Student: The target is a cupredoxin domain-containing protein from Cellvibrio: MKWSLGKYSWFLLFLASNVCAIDACPTFTIAITKNIVDPDILVVPANTKIKLIILNNDQTPEEFESRPLKVKKIIMGKTQVIVFIGPLPAGDYTFTGAYHPRSTGGVVRATSPVEVKK

The starting design is a 66-residue minibinder: DDEEQYKEIEKKFKEYKKLGFKDSELKSLYDLFTEEDGELEYESYKYVLENPEQAKFLLRKLKEQQ

Predicted complex (target, then binder):
């Protein structure tokens, strides 16, 4: 049987398209240590779906909360979570740690690609 | 497996009751990890049930929001 040719070629393209959409997301990390985020300004490409890893290095839970990013997610102490954000127009999107709002906070800065000219 | 997950949660509830957690507190922790569509974030909830000090932290934060 030669099902790897001809008749099923369009079927494989359909499956690859679905997988590629998931795997194509650029990945960024925000780490929380002693109630401080690192980086405090995360630069990401604008108009792009982003895979965001939020790592909680502290022993107590934290809640990553951002109304502009539409994210509200609890990260248990010594764990991480994955959230997806965007596509975001270019701009600044503040977030806080809702359980330590005076110390845990930062910005996601979505920037359009800048062509460097000589 | 859903059935195995359910049995593990029930076992942890019994342990938590022995530690003095109330049924209402266990319900509150469960609700924290339930999405708007009714799906439980099982791995996060299991982790809470394995870490009673972090569970106490969450319960304190819930009371502060009341």

Where do they meet?

Tutor: At target strand residues Lys73, Ile74, Lys78 and Thr79, and loop residues Gln59, Thr60, Pro61, Met76, Gly77, Tyr99 and His100. Binder helices 2 to 4 pack into this site, while the binder's Glu35 and Glu41 pair with target Lys73. Every structure and binding effect here is a model's plausible estimate, not a measurement.

Student: What happens in round one, with binder swaps Phe33Pro and Phe57Tyr?

Tutor: Predicted affinity falls sharply, and no reliable pose emerges. Binder Phe33 normally rests on target Ile74 and Met76, and Phe57 on Thr60, Pro61 and Tyr99. Proline may disrupt helix 2, and tyrosine adds a hydroxyl to accommodate, so either could be responsible.

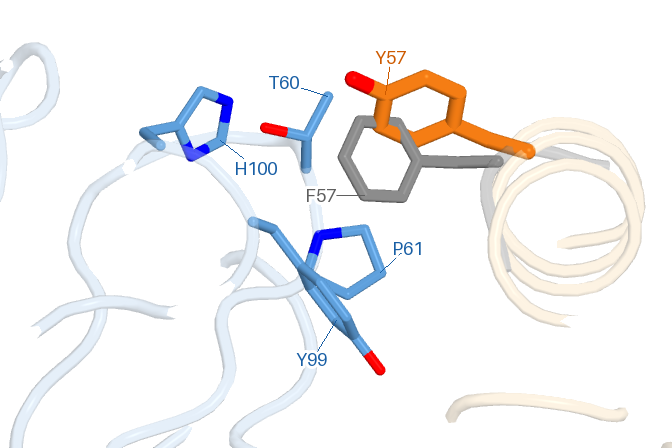
Phe57Tyr overlaid on the earlier pose near Thr60, Pro61, Tyr99 and His100, with the old side chain gray, the new orange and target residues blue. Only one of the repeated predictions is pictured each time, with dashes for its possible hydrogen bonds; the discussion ignores those that don't recur across predictions.

Student: And Phe33Lys with Lys61Asn?

Tutor: Predicted affinity falls steeply, with the placement uncertain. Lysine brings charge to a greasy contact. In helix 4, binder Lys61 lies against target Tyr99 and hydrogen-bonds to its backbone, which shorter asparagine may not reach.

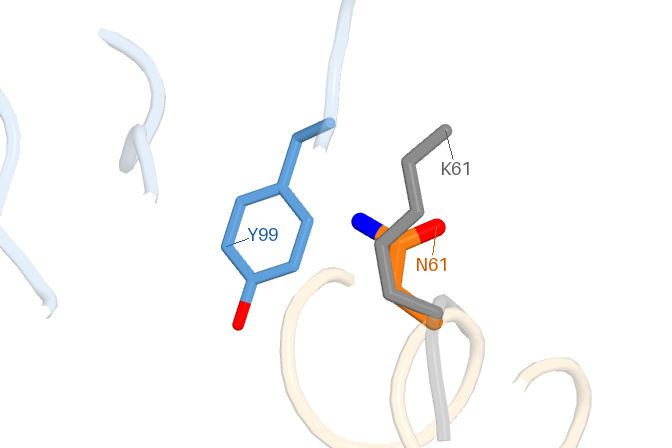
Lys61Asn overlaid on the earlier pose beside Tyr99.

Student: Round three pairs Phe33Leu with Val48Ala.

Tutor: It brings a large fall in predicted affinity and no trustworthy pose. Both swaps stay nonpolar but shrink side chains touching target Met76, perhaps leaving it poorly covered.

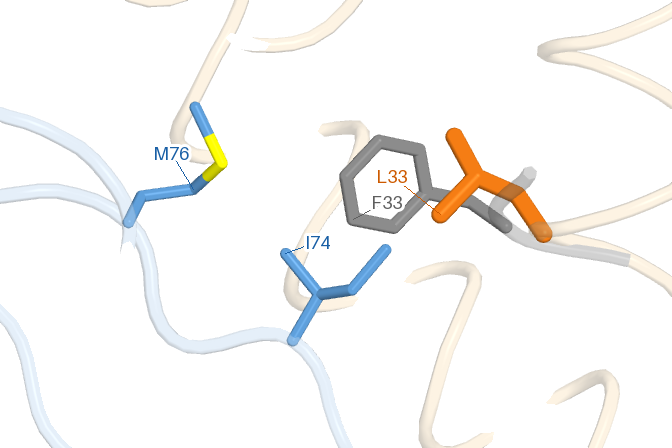
Phe33Leu near Ile74 and Met76.

Student: What about Tyr47Trp alone?

Tutor: Predicted affinity falls a long way, and the docking becomes doubtful. Binder Tyr47, in helix 3, packs against target Met76 and Thr79 and hydrogen-bonds to the Gly77 backbone. Tryptophan is bulkier and lacks the hydroxyl, so it probably cannot do both jobs.

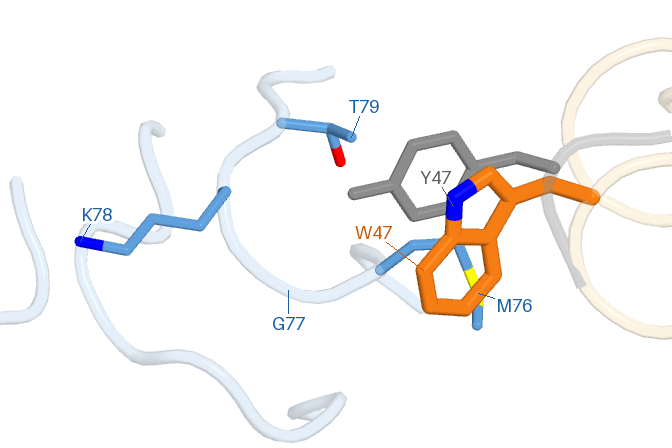
Tyr47Trp beside Met76, Gly77, Lys78 and Thr79.

Student: Next is Glu41Thr.

Tutor: Predicted affinity falls heavily, without a dependable pose. Short, neutral threonine cannot reproduce this binder loop's salt bridge to target Lys73, which suggests the charge pair matters.

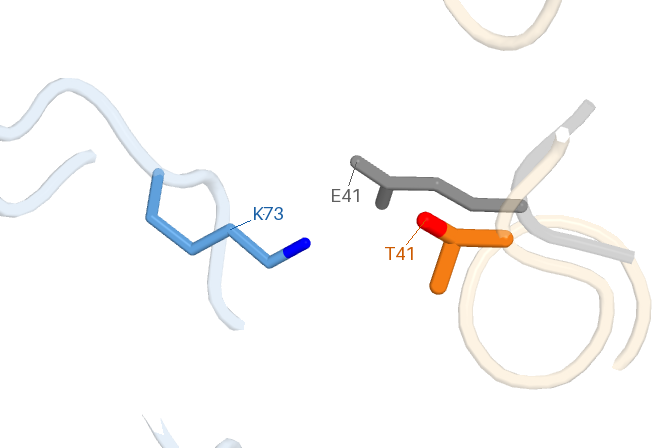
Glu41Thr overlaid on the earlier pose near Lys73.

Student: How do Phe33Pro and Gln54Leu fare?

Tutor: The fall in predicted affinity is large, and the pose unresolved. Binder Gln54, in helix 4, hydrogen-bonds to the backbones of target Gln59 and Gly77 while packing on Pro61, Met76 and Gly77. Leucine's side chain cannot form those bonds, though the proline clouds the comparison.

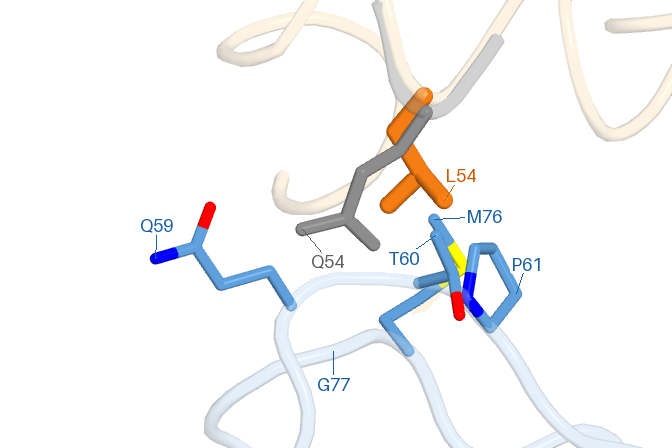
Gln54Leu overlaid on the earlier pose among Gln59, Thr60, Pro61, Met76 and Gly77.

Student: Round seven makes Phe13Met and Tyr16Phe.

Tutor: Predicted affinity rises greatly, and this becomes the working design. Neither helix 1 position touches the target steadily, before or after, so their contacts don't explain it. The binder's own packing may improve, through either swap or both.

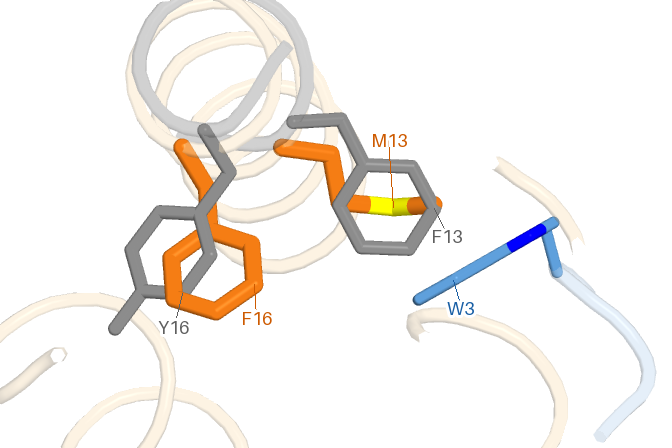
Phe13Met and Tyr16Phe near target Trp3, with the old binder overlaid on the new pose.

Student: Building on that, what about Gly38Ala and Phe57Lys?

Tutor: Predicted affinity falls far below the working design's, with no convincing pose. Binder Phe57 now contacts target His100 as well as Thr60, Pro61 and Tyr99, and lysine gives up that broad ring. Gly38 has no steady target contact, but alanine could strain its loop.

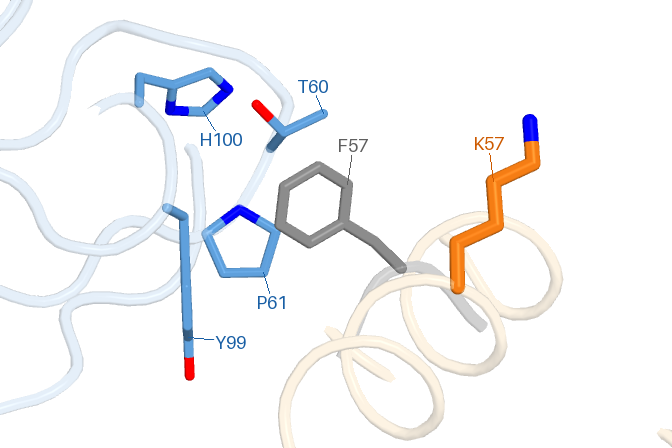
Phe57Lys overlaid on the earlier pose near Thr60, Pro61, Tyr99 and His100.

Student: And Leu58Tyr by itself?

Tutor: Predicted affinity falls markedly, and the model cannot place the binder confidently. Binder Leu58, in helix 4, nestles among target Pro61, Met76 and Tyr99. A larger ring with a polar tip probably overfills that space.

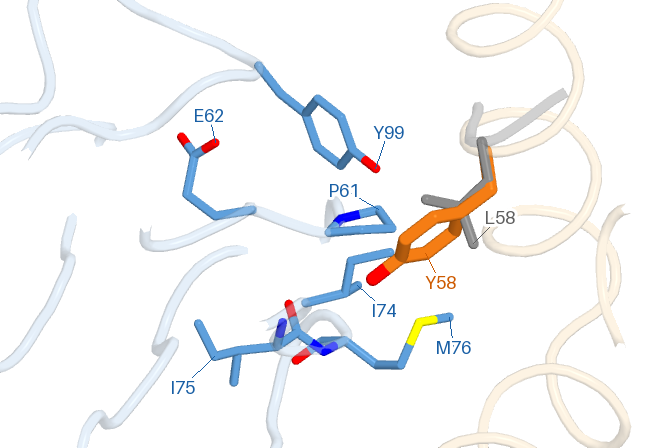
Leu58Tyr overlaid on the earlier pose among Pro61, Glu62, Ile74, Ile75, Met76 and Tyr99.

Student: Round ten combines Tyr6Asp and Phe57Met.

Tutor: There is a steep fall in predicted affinity, and the arrangement is uncertain. Methionine is nonpolar but offers target Pro61 and Tyr99 no flat face. Binder Tyr6 lacks steady target contacts, yet aspartate might destabilize helix 1.

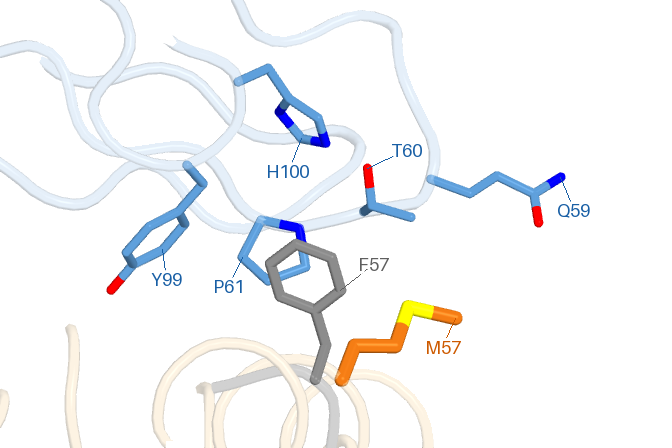
Phe57Met near Gln59, Thr60, Pro61, Tyr99 and His100.

Student: What does Gln54Met do?

Tutor: Predicted affinity falls sharply, leaving no credible pose. Methionine is similar in size to glutamine but has no amide, so this single swap points to the hydrogen bonds with target Gln59 and Gly77 as important.

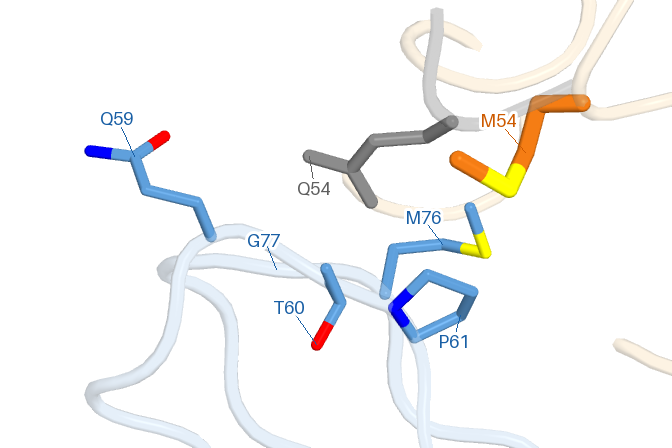
Gln54Met among Gln59, Thr60, Pro61, Met76 and Gly77.

Student: And Ser44Thr?

Tutor: Predicted affinity rises, so the working design takes on Thr44. This helix 3 position only grazes target Met76 with either residue. The extra methyl may fill a little space, but the contacts show no clear cause.

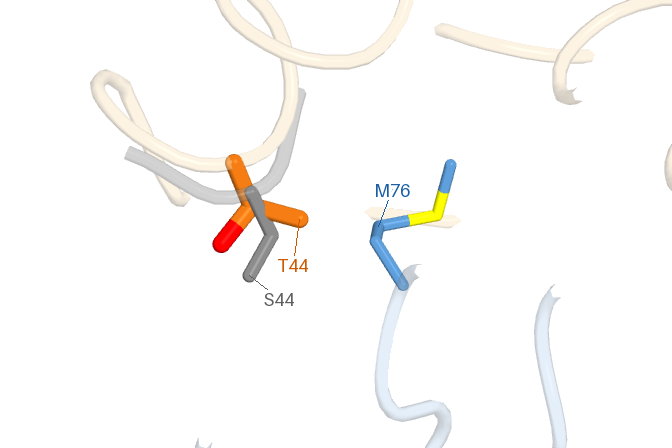
Ser44Thr beside Met76.

Student: Round thirteen has Leu32Gln and Leu58Met.

Tutor: Predicted affinity falls substantially, with the pose in doubt. Glutamine puts a polar group where binder Leu32, in helix 2, meets target Ile74. Flexible methionine may also fit among Pro61, Met76 and Tyr99 less snugly than Leu58.

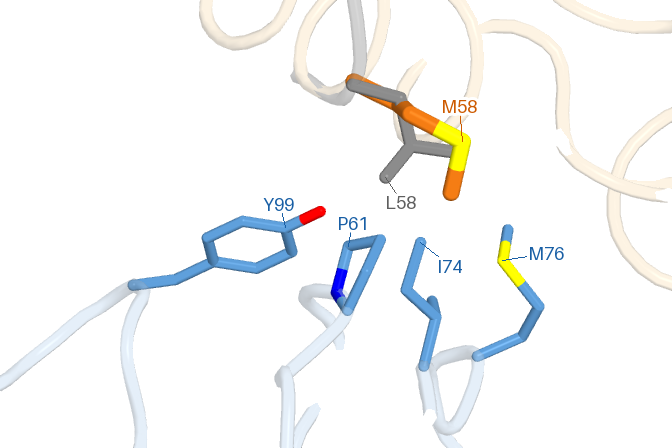
Leu58Met overlaid on the earlier pose among Pro61, Ile74, Met76 and Tyr99.

Student: What about Leu58Tyr now that Thr44 is present?

Tutor: Predicted affinity again falls heavily, without a settled pose. The space beside target Pro61, Met76 and Tyr99 still seems too tight for tyrosine.

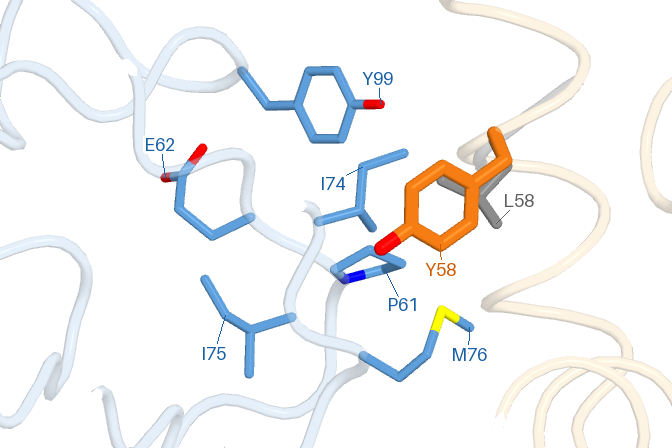
Leu58Tyr overlaid on the earlier pose near Pro61, Glu62, Ile74, Ile75, Met76 and Tyr99.

Student: Then Leu32Arg with Glu41His?

Tutor: Predicted affinity falls, though less drastically. Binder Arg32 keeps the packing on target Ile74 and adds a salt bridge to Glu63. However, His41 loses the bridge to Lys73, and Phe57 leaves target His100. The losses apparently outweigh the gain, so arginine's own merit remains unknown.

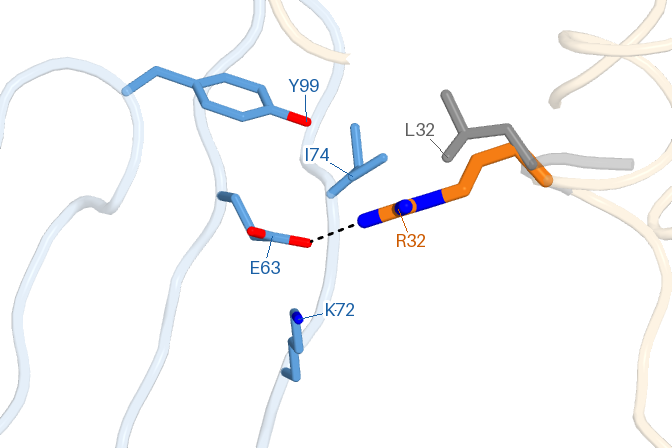
Leu32Arg near Glu63, Lys72, Ile74 and Tyr99.

Student: Round sixteen brings Glu41Asp and Gln54Asp.

Tutor: The result is a large fall in predicted affinity. Binder Asp41 keeps the charge but no longer holds target Lys73, presumably being too short. Asp54 loses both backbone hydrogen bonds and touches only Met76. Binder Thr44 now packs on Met76, but Tyr47 lets go of Gly77 and Thr79.

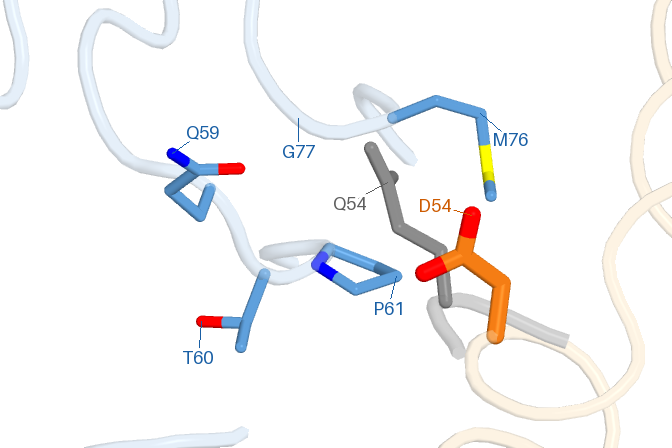
Gln54Asp among Gln59, Thr60, Pro61, Met76 and Gly77.

Student: How about Phe57Met together with Leu58Tyr?

Tutor: Predicted affinity falls steeply, and no pose is reliable. Both binder residues normally pack against target Pro61 and Tyr99. A slimmer neighbor apparently does not make room for Tyr58, which already causes a large fall alone.

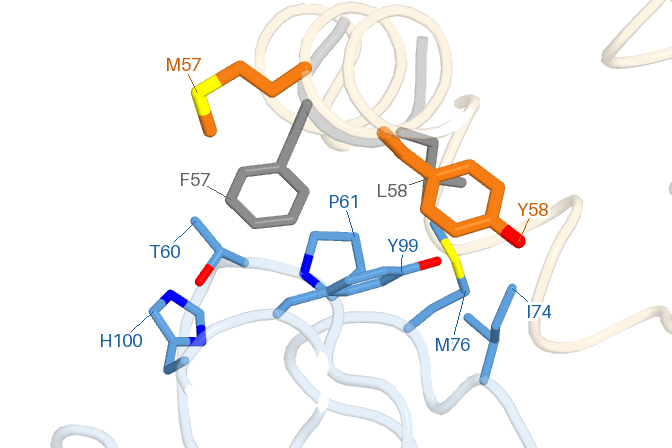
Phe57Met and Leu58Tyr overlaid on the earlier pose near Thr60, Pro61, Ile74, Met76, Tyr99 and His100.

Student: And Glu35Arg with Tyr45Phe?

Tutor: Predicted affinity rises, and both join the working design. Binder Glu35 has by now lost its starting bridge to target Lys73, and Arg35 makes no steady contact either. Nor does either residue at position 45, in helix 3. The contacts leave this gain unexplained, and neither swap can be singled out.

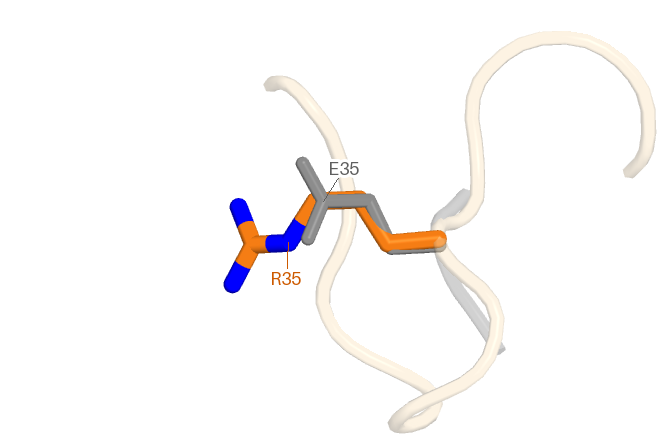
Glu35Arg, with no target residue close enough to draw.

Student: Which design is best overall?

Tutor: The one carrying Phe13Met, Tyr16Phe, Glu35Arg, Ser44Thr and Tyr45Phe. Its predicted affinity is far above the start's, and its modelled interface is confident: DDEEQYKEIEKKMKEFKKLGFKDSELKSLYDLFTREDGELEYETFKYVLENPEQAKFLLRKLKEQQ

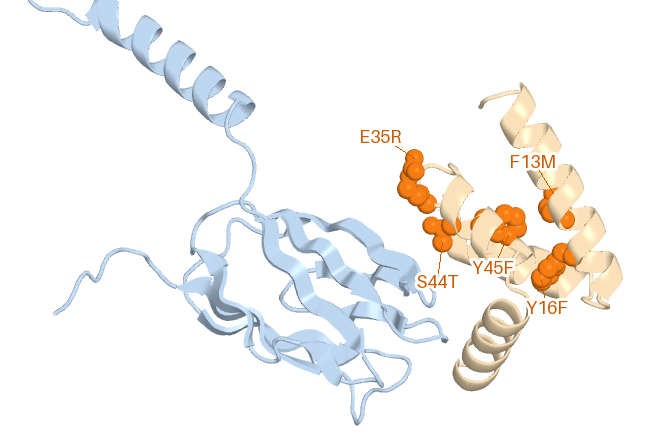
The final complex, with the target pale blue, the binder pale orange and side chains that differ from the start as orange spheres.

Student: So what does this target want from a binder?

Tutor: The predictions favor nonpolar packing anchored by precise polar contacts. Single swaps give the clearest evidence, supporting binder Glu41 for reaching target Lys73, Tyr47 for packing and bonding to Gly77, Gln54 for its amide between Gln59 and Gly77, and compact Leu58 among Pro61, Met76 and Tyr99.

Paired swaps more tentatively support binder Leu32 and Phe33 on target Ile74, Val48 on Met76, Phe57's ring across Thr60, Pro61, Tyr99 and His100, and a long Lys61 beside Tyr99.

The predictions argue against larger rings at binder positions 47 and 58, losing the amide at 54, and shortening or neutralizing Glu41. They favor preserving those contacts while adjusting positions at the interface's edge or away from it.